The target is a DUF6883 domain-containing protein from Methylobacteriaceae.

Target sequence: MSLDDQPTSWLIDQDKITKYLLNLTHRSGGPKPRFFLAFGFAIERPQILAHALASHPILNPPGRERTMPLGYPRLVFEGPLETPDGRAPQIRTVWQCEHPTEARFLTAVPLTR

Starting nanobody, numbered sequentially along its chain: EVQLLESGGGLVQPGGSLRLSCAASGFTSSDLFEYWVRQAPGKGPEWVSTIDVDTGDTYYADSVKGRFTISRDNSKNTLYLQMNSLRAEDTAVYYCAKSSDRSGYYYIDYRGQGTLVTVSS

Backbone model:
Amino acid sequence: MSLDDQPTSWLIDQDKITKYLLNLTHRSGGPKPRFFLAFGFAIERPQILAHALASHPILNPPGRERTMPLGYPRLVFEGPLETPDGRAPQIRTVWQCEHPTEARFLTAVPLTR
Amino acid sequence: EVQLLESGGGLVQPGGSLRLSCAASGFTSSDLFEYWVRQAPGKGPEWVSTIDVDTGDTYYADSVKGRFTISRDNSKNTLYLQMNSLRAEDTAVYYCAKSSDRSGYYYIDYRGQGTLVTVSS
């Protein structure tokens, strides 16, 4: 997949970073905050995780488009996430396409492999 | 809408130098991160370098450390990549990207058509 085939703008709600993915006390977060903190991300610099998540689709083409019956289509990417400690663990990122050139971050899921 | 224009590529011999530029137009807030990604012919994209706009901290892929320097000119809102000691393996189309925050979101915008760097003897 070429870089020309993807949305040109990727949007991440700041609360998804600070209150969910890096928040050890979030009820719905499960093991995700432990995962991201273990690879060197920190709540004090949330923009670093945001950058890594937004880079993930670009560095892990081709992605998969999923049609949603009662919503906007989604893009799903799987592959290594760039991390501050360099270990680059495997994750899945999921994005929602509400506009032709924009994708909004929905979630990131650590993969066991 | 943010539009990015990469420039400064060309043909250069091994050991040579080039300086790439990335100019942005359209609506922007203060940038958080700016970065370069490259794609060699027949290969997947590769992250090259990142700069934290607020702190000035810089980050590099191991393959370019010591040879490439990322920088920006705040007055021109222009991102640069100084590439020294170029090798054949650096041949690629180079793209820039910029991130910002506004209205409670991080926005990460990619990239124009890129600029081709060819390193050949």

All structures and binding effects described here are computed predictions, not measurements.

## Design 1: Tyr105Thr

What is the predicted effect of Tyr105Thr on binding? Neutral. In the binder's CDR3 loop, Tyr105 lies against target Ile12, Asp13 and Arg104, hydrogen-bonding to Arg104 and, through its backbone, to Gln14. The smaller threonine instead touches target Leu11 and hydrogen-bonds to Asp13, apparently an even trade. The starting nanobody remains the working design, the best so far and the basis for the next change.

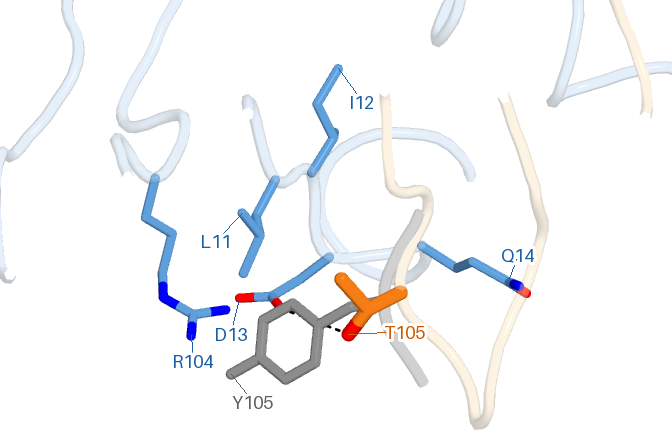
Tyr105Thr, with the old side chain in gray, the new one in orange, and target Leu11, Ile12, Asp13, Gln14 and Arg104 in blue. These views use one predicted model apiece and draw its polar contacts as dashes; the description keeps to bonds found in a majority of the models.

## Design 2: Tyr106Leu

Does Tyr106Leu strengthen predicted binding? No, it weakens it. Tyr106 in CDR3 pairs its backbone with that of target Ile12 and rests against Gln14, Ile17, Gln47 and Ala50. The leucine variant cannot be placed reliably on the target, so its contacts are unknown. A broad aromatic ring may span this patch better than a shorter, branched side chain. Tyrosine stays.

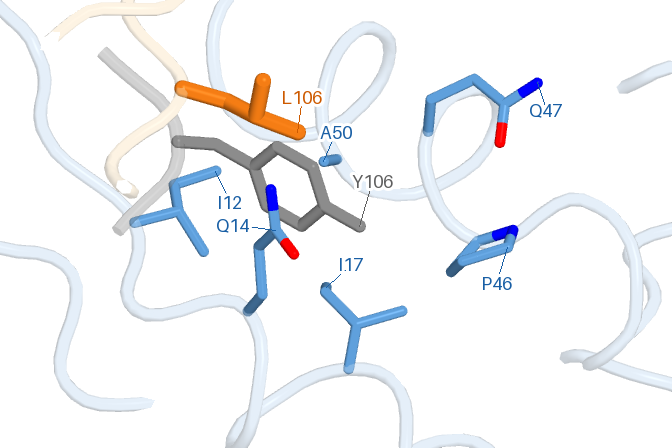
Tyr106Leu with target Ile12, Gln14, Ile17, Pro46, Gln47 and Ala50.

## Design 3: Ile108Pro

How does predicted affinity respond to Ile108Pro? It falls. Ile108 in CDR3 touches target Ala54 and makes a backbone hydrogen bond with Trp10, which lies in a target strand. Proline has no amide hydrogen to donate and restricts the backbone's shape, so it may disrupt this pairing, although no dependable pose is available to show it. The change is dropped.

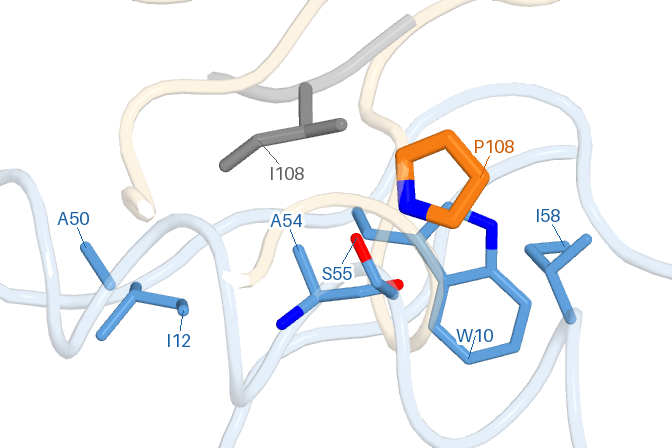
Ile108Pro laid onto the earlier design's pose, near target Trp10, Ile12, Ala50, Ala54, Ser55 and Ile58.

## Design 4: Tyr107Arg

What effect is Tyr107Arg expected to have on binding? A strongly positive one. Tyr107 in CDR3 leans on target Leu11, whereas arginine hydrogen-bonds to target Ser9 and forms a salt bridge with Glu102. Its long, positively charged side chain appears well matched to these polar strand residues.

Elsewhere, binder Tyr35 gains a hydrogen bond to target Ser55, while binder Tyr105 loses its contacts with target Ile12, Asp13 and Gln14. Tyr107Arg enters the working design.

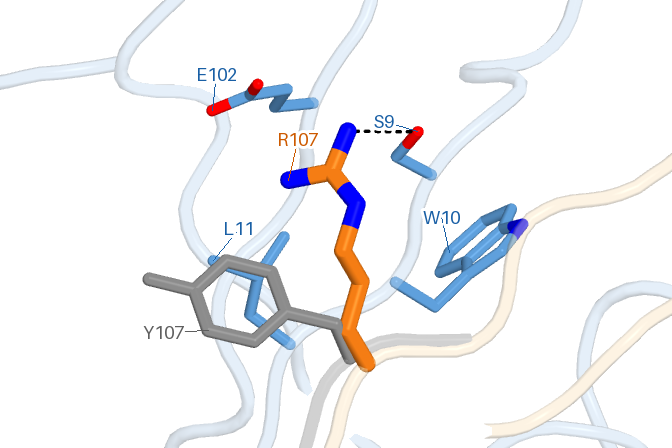
Tyr107Arg with target Ser9, Trp10, Leu11 and Glu102.

## Design 5: Ile108Asp

Is Ile108Asp predicted to tighten binding? No, modelled binding gets far weaker. Isoleucine offers a nonpolar surface to target Ala54 while its backbone bonds with Trp10. The aspartate variant yields no trustworthy pose. One plausible reason is the cost of drawing a negative charge out of water into nonpolar surroundings. The working design is unchanged.

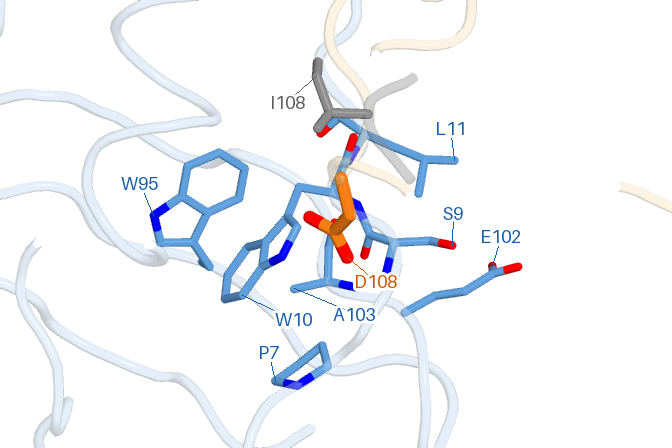
Ile108Asp laid onto the earlier design's pose, with target residues including Ser9, Trp10, Leu11, Trp95 and Glu102.

## Design 6: Ile108Pro alongside Arg107

With Arg107 now in the binder, what does Ile108Pro do to predicted affinity? It lowers it sharply. Isoleucine still bonds with the backbone of target Trp10 and touches Ala54, while the proline variant again has no reliable placement. The neighboring arginine apparently cannot compensate for a backbone poorly suited to strand pairing. Proline is set aside.

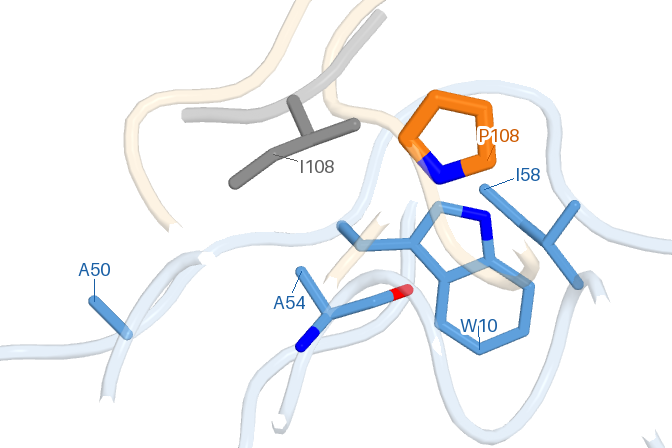
Ile108Pro laid onto the earlier design's pose, near target Trp10, Ala50, Ala54 and Ile58.

## Design 7: Ser99Leu

What is the computed effect of Ser99Leu on binding? Positive. Ser99 in CDR3 only grazes target His51. Leucine reaches farther and settles against both Ala50 and His51, probably filling space beside this target helix with nonpolar surface.

Among the accompanying shifts, binder Tyr35 moves its hydrogen bond from target Ser55 to His51, and binder Val37 meets target Ile58. Ser99Leu joins Tyr107Arg in the working design.

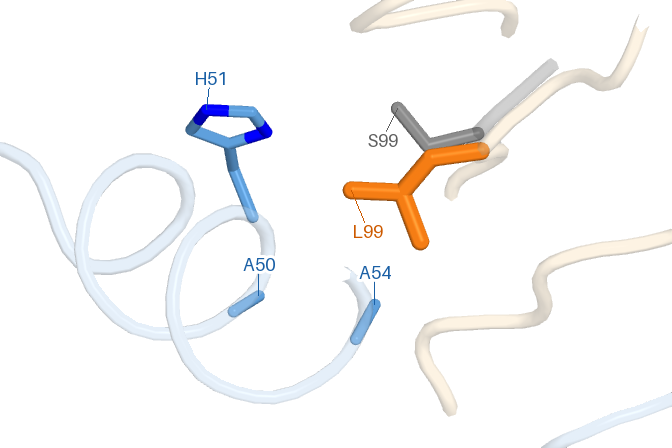
Ser99Leu with target Ala50, His51 and Ala54.

## Design 8: Phe33Glu

Does Phe33Glu strengthen modelled binding? No, it gets weaker. Phe33 in the binder's CDR1 covers target Gln47 and His51. Glutamate keeps touching His51 and adds a hydrogen bond to it, but loses Gln47, and binder Tyr35 gives up its own bond to His51. This helical face seems to suit an aromatic ring better than a charged group. Phenylalanine stays.

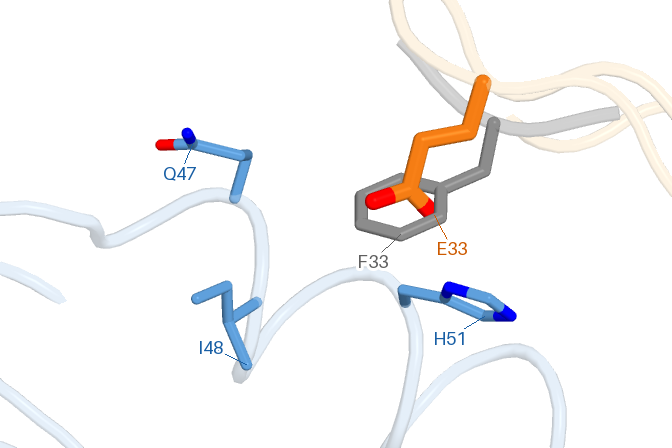
Phe33Glu with target Gln47, Ile48 and His51.

## Design 9: Ile108Ala

What happens to predicted affinity with Ile108Ala? It rises. Alanine keeps the backbone hydrogen bond with target Trp10 but gives up isoleucine's packing against Trp10 and Ala54, so the local contacts alone do not explain the gain.

A smaller side chain may let the binder settle differently: framework Val37 and Pro45 gain contact with target Leu59, and Pro45 with target Pro61, although binder Tyr35 and Gln39 lose contacts. The working design becomes Ser99Leu/Tyr107Arg/Ile108Ala.

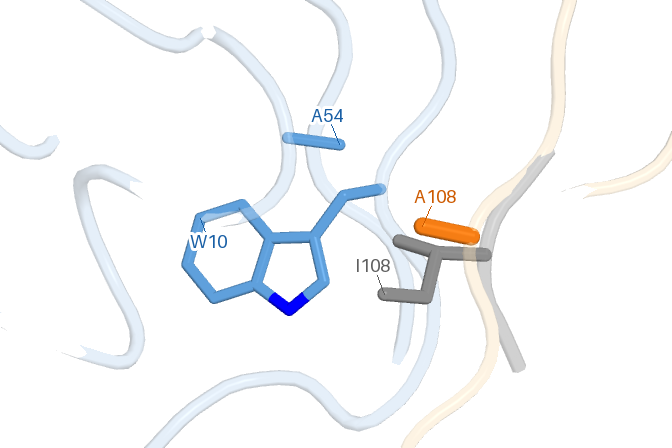
Ile108Ala with target Trp10 and Ala54.

## Design 10: Asp54Ser

What is the predicted effect of Asp54Ser on binding? Neutral. Neither residue at this position in the binder's CDR2 keeps in steady touch with the target. Nearby, binder Asp52 loses its salt bridge with target Arg45 at no evident cost, suggesting that the bridge contributes little. The change is not carried forward.

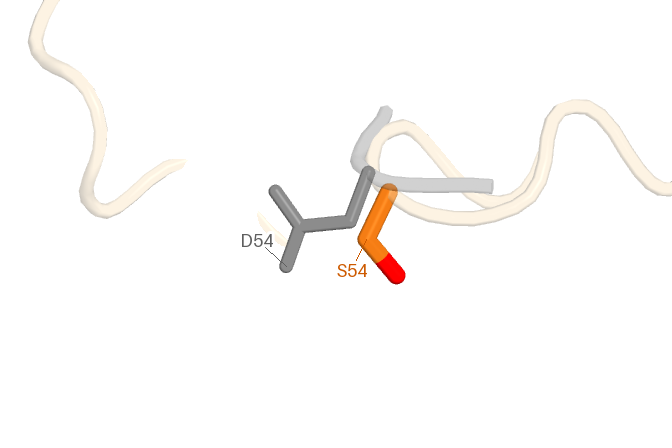
Asp54Ser, with no target residue close enough to be drawn.

## Design 11: Ser103Gly

Is Ser103Gly expected to strengthen binding? No, predicted binding stays about the same. Glycine removes the side chain and allows CDR3 more flexibility, but like serine it makes no lasting contact with the target. There seems to be little here to gain or lose, and the working design keeps Ser103.

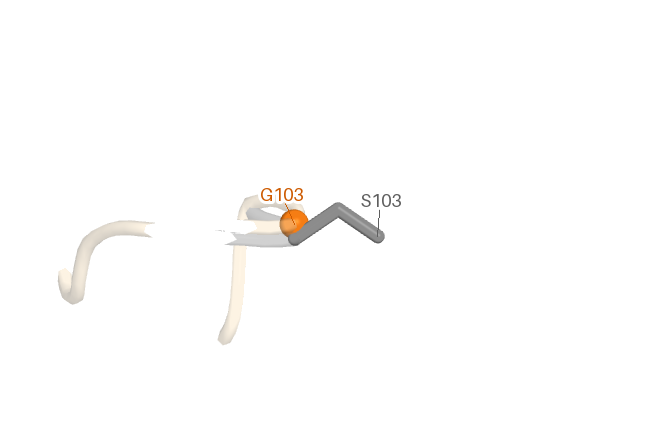
Ser103Gly, with no target residue near enough to appear.

## Design 12: Ser103Thr

How does predicted affinity respond to Ser103Thr? It holds steady. Threonine adds a methyl group at the same CDR3 position, yet engages the target no more than serine does. Neighboring binder Arg102 gains a backbone hydrogen bond to target Gln14, without a clear benefit. Serine is retained.

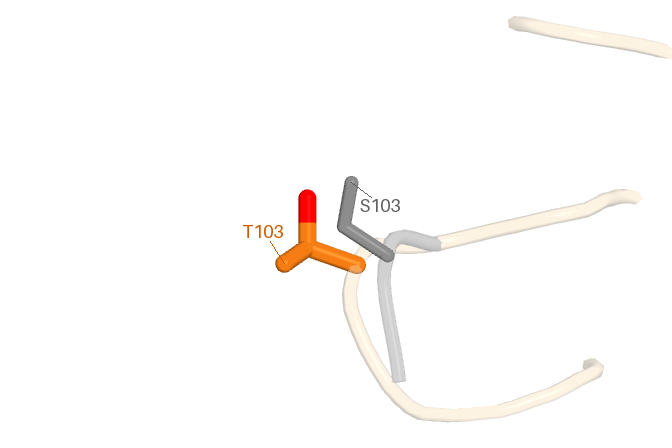
Ser103Thr, with no target residue within drawing range.

## Design 13: Asp101Glu

What is the modelled effect of Asp101Glu on binding? Neutral. Asp101 in CDR3 hydrogen-bonds to target Gln14, and glutamate does the same. Both carry a carboxylate, and the loop appears to accommodate the extra length. The working design keeps aspartate.

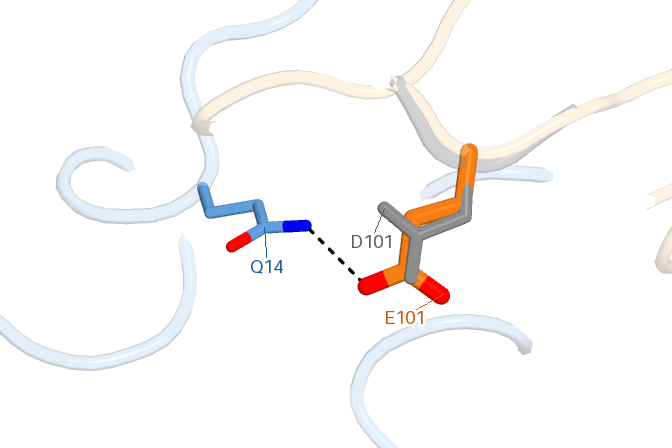
Asp101Glu with target Gln14.

## Design 14: Tyr110Arg

Does Tyr110Arg improve predicted binding? No, it stays much the same. Tyr110 in CDR3 rests against target Leu3 and Ile58 and pairs its backbone with that of Thr8. Arginine preserves the pairing but exchanges the packing for a hydrogen bond to the Leu3 backbone, while binder Val37 loses touch with target Leu59. The gains and losses may cancel. Tyrosine stays.

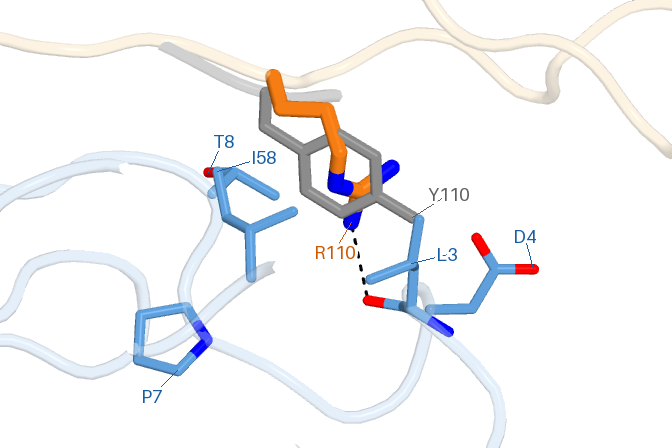
Tyr110Arg with target Leu3, Asp4, Pro7, Thr8 and Ile58.

## Design 15: Phe33Tyr

What happens to computed affinity with Phe33Tyr? It is essentially unchanged. In the working design, Phe33 touches target Gln47, Ile48 and His51. Tyrosine retains Gln47 and His51, consistent with the ring being the useful feature. Elsewhere, binder Tyr110 and Arg111 gain hydrogen bonds to the target backbone, while binder Asp52 loses its bridge to target Arg45. The change is not adopted.

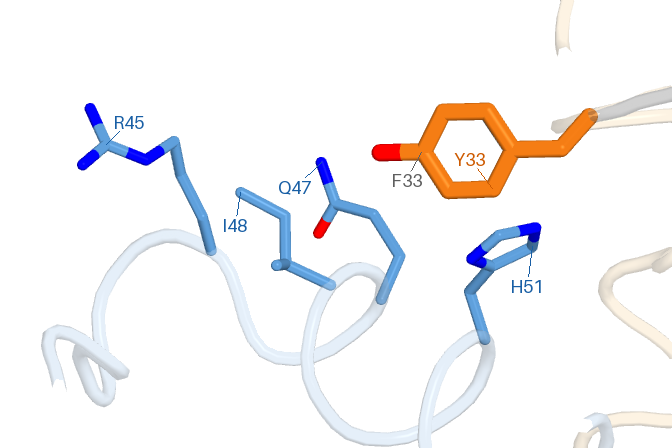
Phe33Tyr with target Arg45, Gln47, Ile48 and His51.

## Design 16: Ala108Arg

What effect is Ala108Arg predicted to have on binding? A negative one. Arginine keeps alanine's backbone bond with target Trp10, adds packing against Trp10, Ala54 and Ile58, and hydrogen-bonds to the Ala54 backbone. These added contacts do not explain the decline. Fitting a bulky, charged group among nonpolar residues may cost more than the contacts return. Alanine stays.

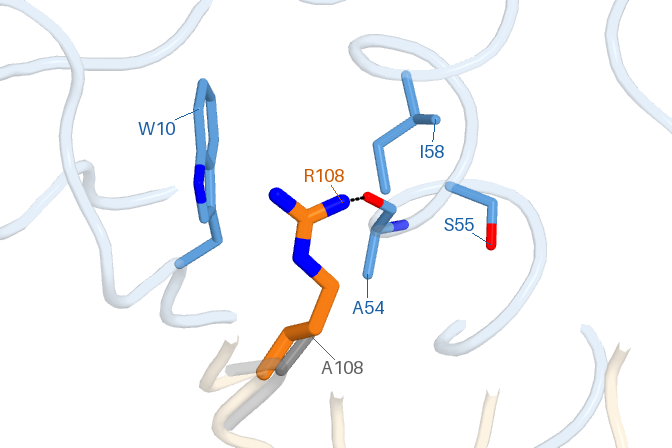
Ala108Arg with target Trp10, Ala54, Ser55 and Ile58.

## What this target wants from a binder

The best design overall is Ser99Leu/Tyr107Arg/Ile108Ala, from Design 9. Its predicted binding is far better than the starting nanobody's, and its interface is modelled with confidence.

Final sequence: EVQLLESGGGLVQPGGSLRLSCAASGFTSSDLFEYWVRQAPGKGPEWVSTIDVDTGDTYYADSVKGRFTISRDNSKNTLYLQMNSLRAEDTAVYYCAKLSDRSGYYRADYRGQGTLVTVSS

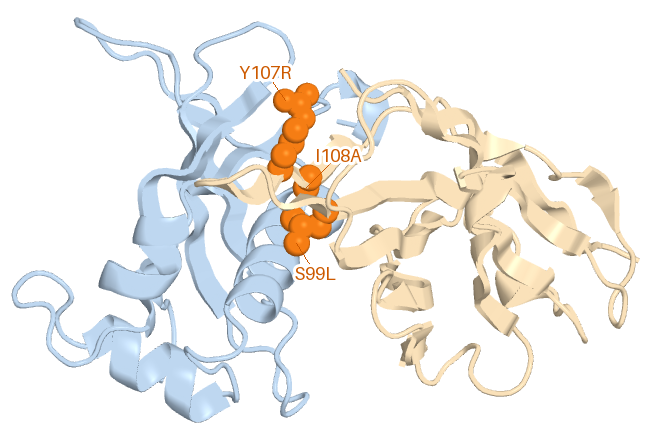
The whole final complex, with the target in pale blue, the binder in pale orange and the side chains that differ from the start as orange spheres.

The predictions favor a CDR3 that runs along the target's backbone, with binder positions 104, 106, 108 and 110 bonding to target Gln14, Ile12, Trp10 and Thr8, respectively. Along this stretch they prefer tyrosine at 106, arginine at 107 to reach target Ser9 and Glu102, and a small, uncharged alanine at 108.

Around target His51, they favor nonpolar leucine at binder position 99 and an aromatic ring at 33. Framework Val37, Pro45 and Trp47 cover target Leu59, though no design tests them. Binder positions 54, 101, 103, 105 and 110 tolerate the changes tried without clear gain.

The predictions argue against proline or a charged residue at binder position 108, leucine at 106 and glutamate at 33. Above all, they favor keeping the backbone pairing intact and matching each side chain's size and polarity to its surroundings, even when that means fewer contacts.